The target is a universal stress protein from Paenibacillus, possibly a single domain of it.

Target sequence: MAISHVLVPYDGSMHSQKALERGAALAQSLQAELEILYVDSATVDELRQPLIMTSSELEIYFDHKEDEIRRNLREMISKIPDARTVILYGSAAKGIVEYAQQSQPDLIVMGSRGLSTMSEMVLGSVSRYVTQRAQAPVMIIK

Starting minibinder sequence: MKNYKLFKSGSASEKEIEKAVEKVEKMKPDKILGVVELKPRKGKPRFVVIWEKDGELFPLLIE

Predicted structure:
């Protein structure tokens, strides 16, 4: 099975940084395309209030969110010159699965949240959900 | 027009808006709730398409 498209979910955490580093190295080794899926789960809680904002207010809101995200990504992206970045707002677990259904990656590389200070055998809820539901193979970076 | 609210703040064409919506339609959402026009960056139109699946919202940046 050829791997030509690697998807790395990323939220800025140390676990996702390790996953991105390893996923990027793997994509380079395989001459595969690297797609970084940045998932900002905090924004949807703010939008749960009615969409009563004006067009101008929404433009400003999302423009500021994008600026913040791109600042957070700048160091990592500078090390990975050919990666494509996608910004998704919403539930990380479901968002990753839904995006992957459209993107059709050959491999998803993601971090584990459950191995740093708690049970060593427990995946975080996001990685567990993605592993259970995604059609693509999932590689977990500890 | 297509059962979503357009939050227009600039001069994006109908064709550019439709291309952004089409990218999200490929995900087979339950509903597209809105399209937010953002300021262009480097002359390129950008949008956030707000879509819903299984009762959850997933705004997606399209550029």

All structures and binding effects here come from computer prediction, not from laboratory measurement.

## Candidate 1

What does L60R do to the starting binder, the first parent? Predicted affinity decreases sharply. The binder's Leu60, on strand 4, packs against target Leu88, while the arginine version cannot be placed confidently. A charge probably suits this hydrophobic contact poorly.

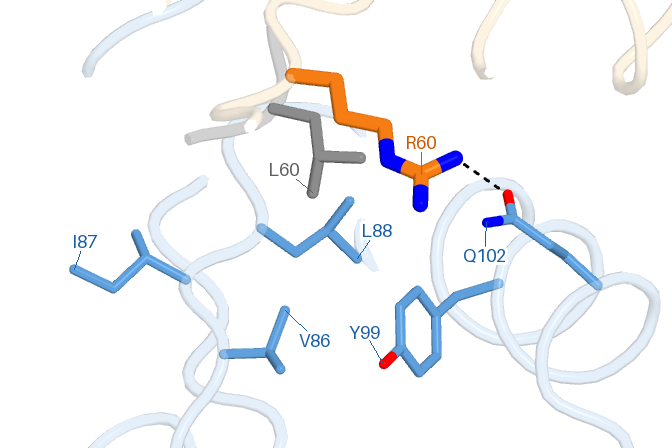
L60R near target Leu88 and Tyr99, with the old side chain gray, the new one orange and target residues blue. Here and below, any dashes link polar atoms that lie close in one sampled model; the text goes by what most predictions agree on, which may be fewer bonds.

## Candidate 2

How do K8N and F58W fare together? The modelled interaction gets much weaker, with no reliable pose. In the parent, loop residue Lys8 makes a backbone hydrogen bond to target Ser55, and Phe58 on strand 4 lies against target Ser91, Lys94 and Gly95. Tryptophan may be too bulky, but either swap could be responsible.

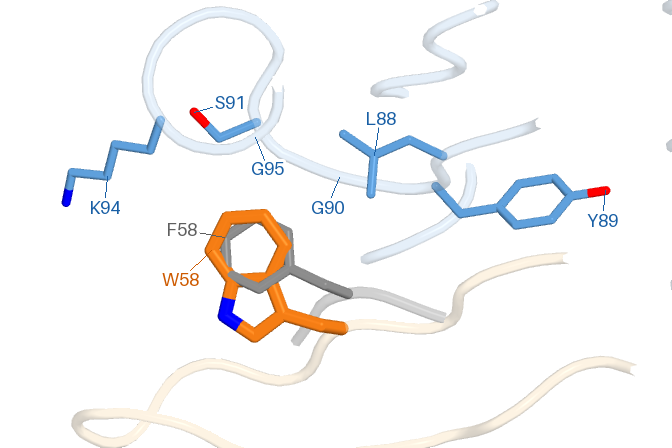
F58W beside target Ser91, Lys94 and Gly95.

## Candidate 3

What follows from M27Q in the binder's helix? It is predicted to be very damaging. Met27 rests on target Tyr99 and Gln102; with glutamine, the binder's position becomes uncertain. The side chains are similar in length, so added polarity is the likely problem.

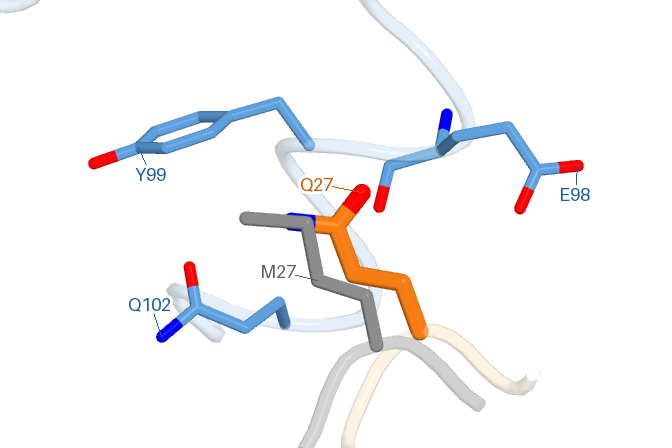
M27Q with target Glu98, Tyr99 and Gln102.

## Candidate 4

How does the binder respond to F58P? The swap is predicted to impair binding severely, and no dependable complex emerges. Proline removes the aromatic ring that covers target Ser91, Lys94 and Gly95. Lacking a backbone NH, it may also disturb strand 4 just where it pairs with the target.

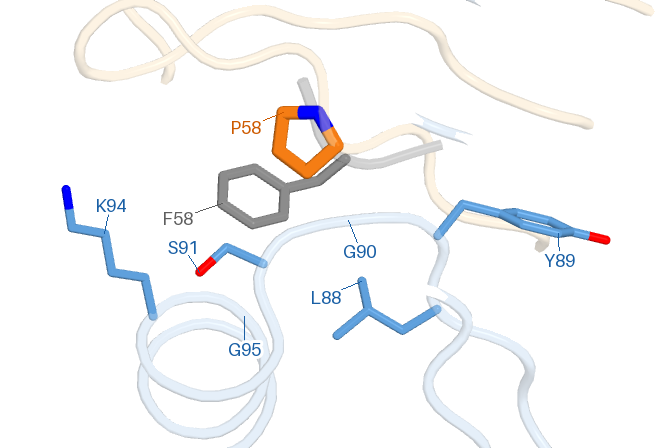
F58P near target Gly90, Ser91, Lys94 and Gly95.

## Candidate 5

What happens with L38I and L61V? Predicted affinity decreases, and the pose is uncertain. The parent's loop residue Leu38 touches target Glu59, while its Leu61 packs on target Glu66 and Ile87 and shares a backbone hydrogen bond with the latter. Both replacements branch closer to the backbone and may fit less well, though their effects cannot be separated.

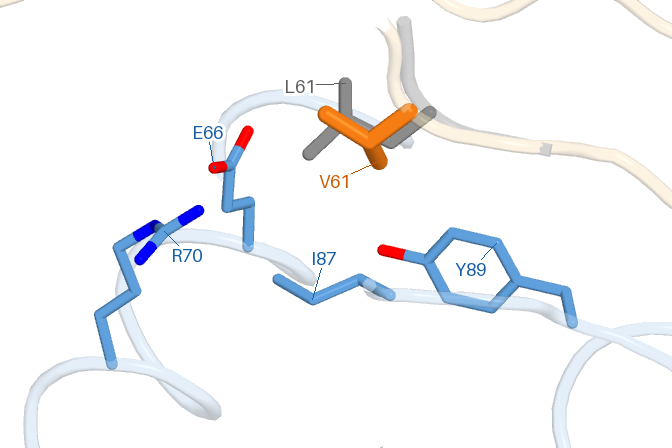
L61V among target Glu66, Arg70, Ile87 and Tyr89.

## Candidate 6

What is the effect of S9R with L57Y? The pair is predicted to impair binding greatly, leaving no trustworthy pose. The binder's Ser9 only grazes target Ser55 and Glu59, and its Leu57 only brushes target Val44, Arg48, Tyr89 and Gly90. Such light contacts do not explain the result, although larger side chains could cause crowding.

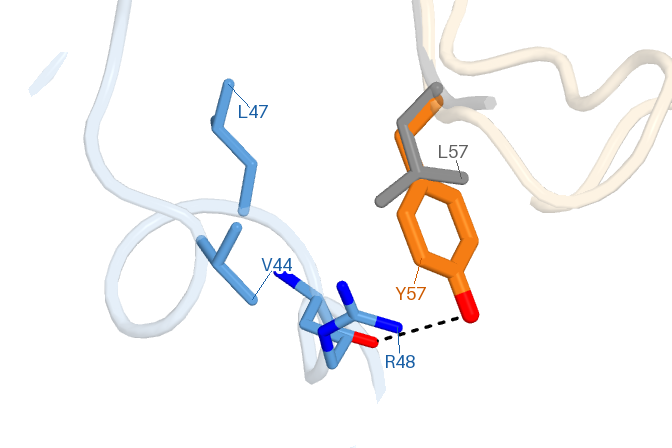
L57Y next to target Val44, Leu47 and Arg48.

## Candidate 7

What does I62V, on strand 4, change? It is predicted to improve binding, and this candidate becomes the parent. Neither isoleucine nor valine touches the target consistently. The binder's Pro59 gains contact with target Val44, which may reflect a small shift of the strand, but the contacts offer no direct explanation.

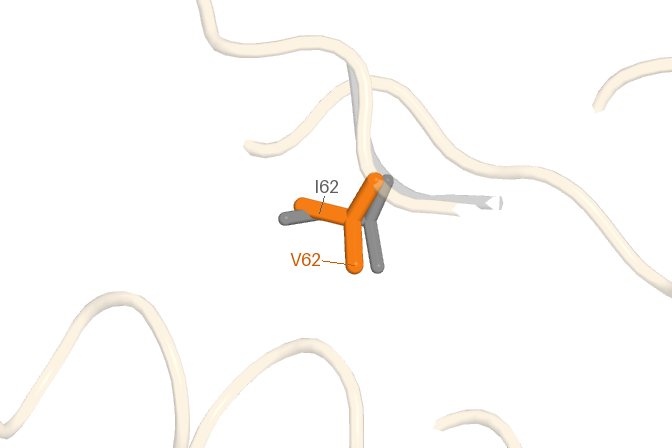
I62V, with no target residue close enough to draw.

## Candidate 8

How does this parent take V36A and L57A? The modelled interaction gets far weaker, and the binder has no convincing placement. Its Val36, on strand 2, packs against target Leu58 and Phe62, and its Leu57 now touches target Pro50. Alanines probably leave gaps, though neither swap can be blamed individually.

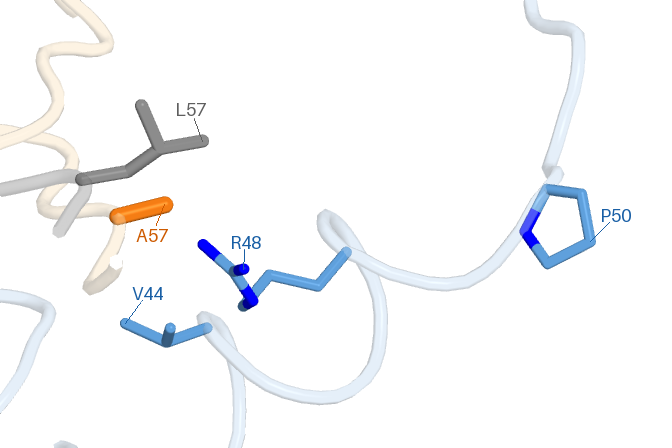
L57A near target Val44, Arg48 and Pro50.

## Candidate 9

What does L60R do with Val62 in place? It is again predicted to be very damaging. The binder's Leu60 still meets target Leu88 in the parent, and arginine again gives an unreliable pose. The nearby valine evidently does not make the charge acceptable.

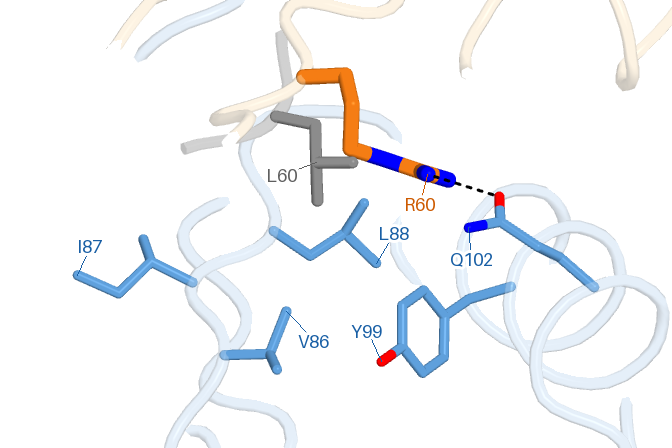
L60R beside target Val86, Ile87, Leu88 and Tyr99.

## Candidate 10

And what about L60K? Predicted affinity decreases steeply here too, with no settled pose to replace the one in which leucine packs on target Leu88. Lysine is slimmer than arginine but also positive, which suggests that this site needs a nonpolar side chain.

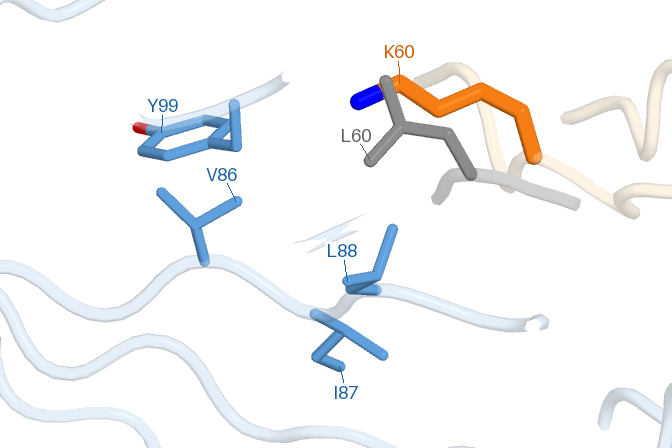
L60K beside target Val86, Ile87, Leu88 and Tyr99.

## Candidate 11

What comes of R41F with E56K? Together they are predicted to impair binding heavily, and the pose is doubtful. The parent's loop residue Arg41 forms salt bridges with target Asp63, Glu66 and Asp67, while its Glu56 pairs with target Lys94. Phenylalanine cannot form salt bridges, and lysine would face a like charge. Either change could account for the loss.

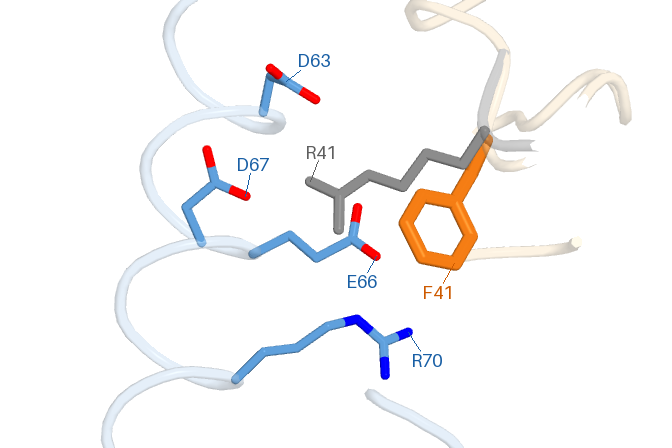
R41F, laid onto the parent's pose, near target Asp63, Glu66, Asp67 and Arg70.

## Candidate 12

How does F7D, on strand 1, turn out? The modelled interaction gets much weaker. The binder's Phe7 nestles against target Leu51, Ser55 and Leu58, whereas the aspartate version finds no clear position. A short, charged side chain is probably a poor partner for those leucines.

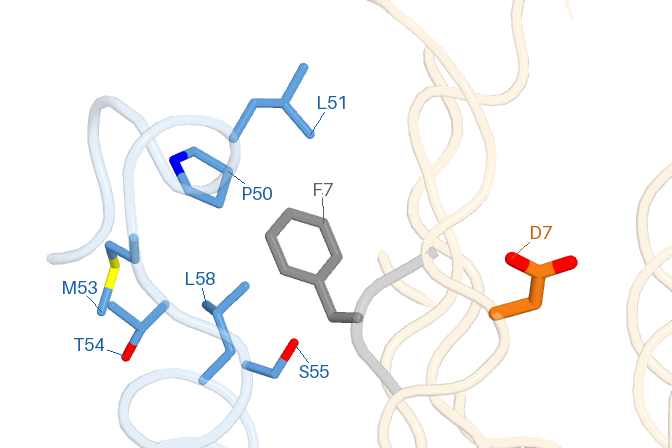
F7D, laid onto the parent's pose, by target Leu51, Ser55 and Leu58.

## Candidate 13

What results from W51F and P59A? Predicted affinity increases greatly, and both swaps pass into the new parent. On binder strand 3, Trp51 packs on target Glu98, whereas Phe51 only grazes target Leu88. Like proline, the binder's Ala59 packs on target Tyr89 and shares a backbone hydrogen bond with it, but it no longer packs on target Val44 or Phe62. The binder's Met27 gains contact with target Glu98.

These contacts do not readily explain the gain. Alanine may allow a more regular strand, or the smaller ring may relieve crowding, but neither swap is tested alone.

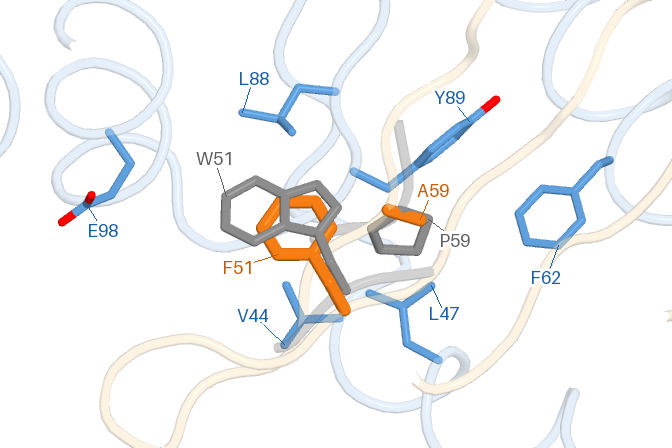
P59A and W51F with target Val44, Phe62, Leu88, Tyr89 and Glu98.

## Candidate 14

Does F58Y make a difference? It is predicted to be tolerated, with no clear gain, so the parent stays. The binder's Phe58 covers target Gly90, Ser91, Lys94 and Gly95; tyrosine keeps Gly95 and otherwise packs on target Leu88. The binder's Glu52 also gains a salt bridge with target Arg48. A ring of similar size seems to serve about equally well.

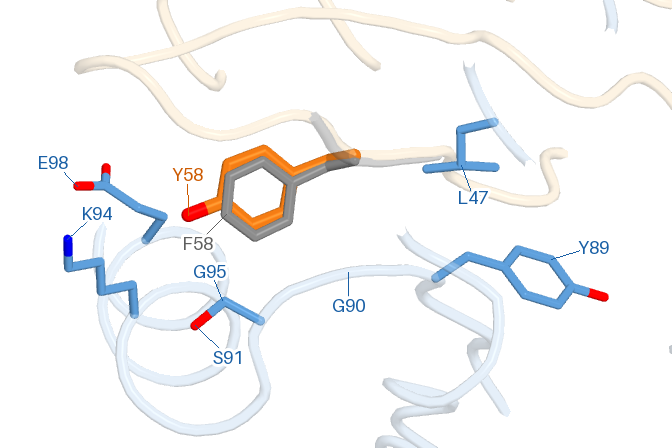
F58Y near target Gly90, Ser91, Lys94 and Gly95.

## Candidate 15

How do F58V and L61E compare with the parent? Predicted affinity decreases. The binder's Val58 packs on target Leu88 but gives up the surface phenylalanine covers. Its Glu61 retains leucine's packing and the backbone bond to target Ile87, yet brings negative charge near target Glu66. Elsewhere, binder Lys53 loses its salt bridge to target Glu98, and binder Leu38 gains contact with target Phe62. Lost coverage, repulsion or both may be responsible.

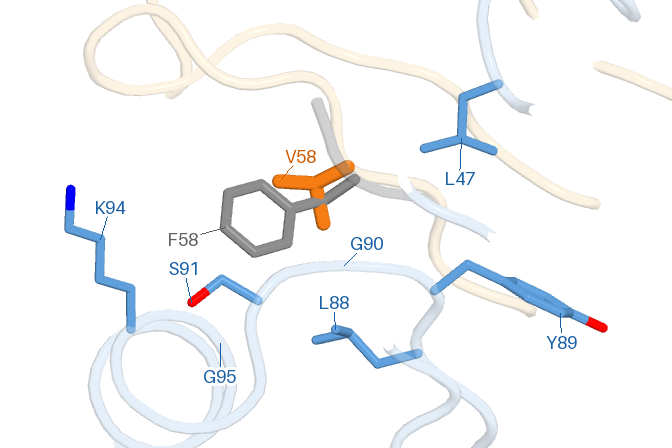
F58V with target Leu88, Gly90, Ser91, Lys94 and Gly95.

## Candidate 16

Where does M27F leave the binder? The modelled interaction is essentially unchanged, and the parent is kept. Phenylalanine packs on target Glu98, Tyr99 and Gln102 as methionine does, although binder Lys39, Phe58 and Leu60 lose some packing. Taken with the glutamine result, this suggests that nonpolar character matters more here than exact shape.

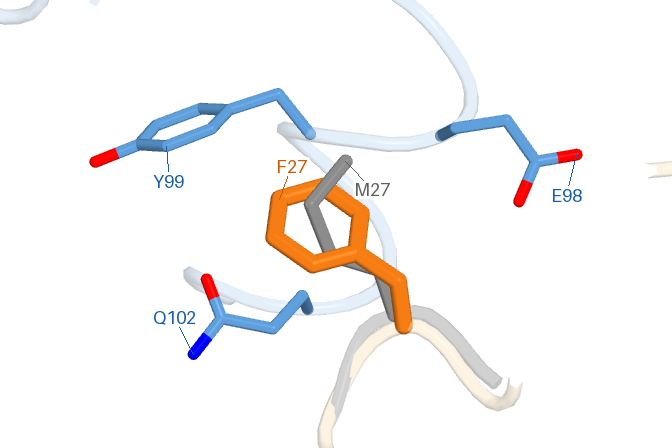
M27F against target Glu98, Tyr99 and Gln102.

## Candidate 17

What do L33D and E37R, both on strand 2, bring? They are predicted to impair binding and are not carried forward. The binder's Leu33 packs on target Leu51, while aspartate makes no lasting contact. Its Arg37, like the glutamate before it, only skims target Glu59, and its Leu38 gains contact with target Phe62. The lost leucine packing is a plausible cause, but the swaps are not separated.

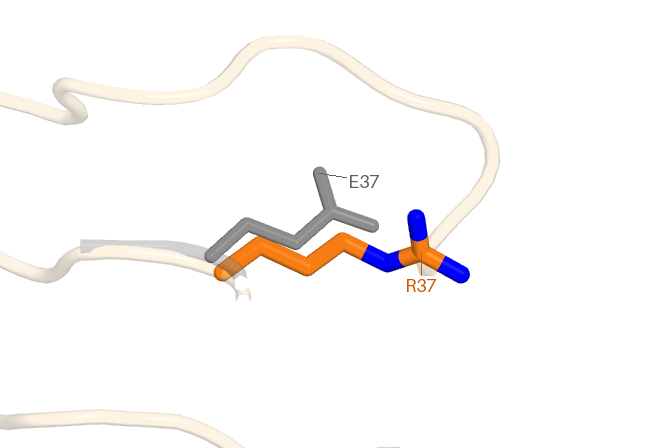
E37R, with no target residue near enough to show.

## What the target wants

The best design is candidate 13, which carries W51F, P59A and I62V. It has a confidently modelled interface and is predicted to bind far better than the start.

Final sequence: MKNYKLFKSGSASEKEIEKAVEKVEKMKPDKILGVVELKPRKGKPRFVVIFEKDGELFALLVE

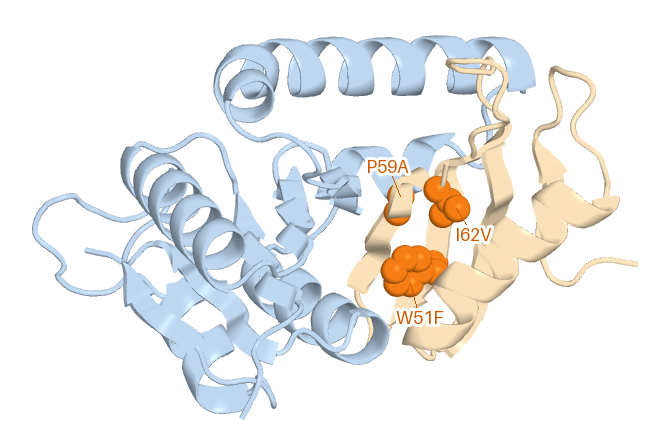
The final complex, with the target pale blue, the binder pale orange and side chains that differ from the start as orange spheres.

The predictions favor a binder strand that pairs with the target's backbone, through Ala59 to target Tyr89 and Leu61 to target Ile87. Along it, they favor leucine at 60 against target Leu88 and Tyr99, phenylalanine or tyrosine at 58 over target Gly95, and valine at 62. Alanine at 59 and phenylalanine at 51 are supported only as a pair.

Around this strand, the predictions favor nonpolar binder side chains: methionine or phenylalanine at 27 against target Tyr99, and Phe7 against target Leu51 and Leu58. Binder Leu33 and Val36 also cover the target's Leu51, Leu58 and Phe62 patch, though they are changed only alongside other swaps. Charges in the modelled complex are largely complementary, with binder Arg41 and Arg46 facing the acidic patch around target Glu66, binder Lys53 meeting target Glu98, and binder Glu56 meeting target Lys94.

The clearest things to avoid, by these predictions, are positive charge at binder position 60, aspartate at 7, glutamine at 27 and proline at 58. Paired swaps also caution, less firmly, against trimming hydrophobic contacts or placing like charges together.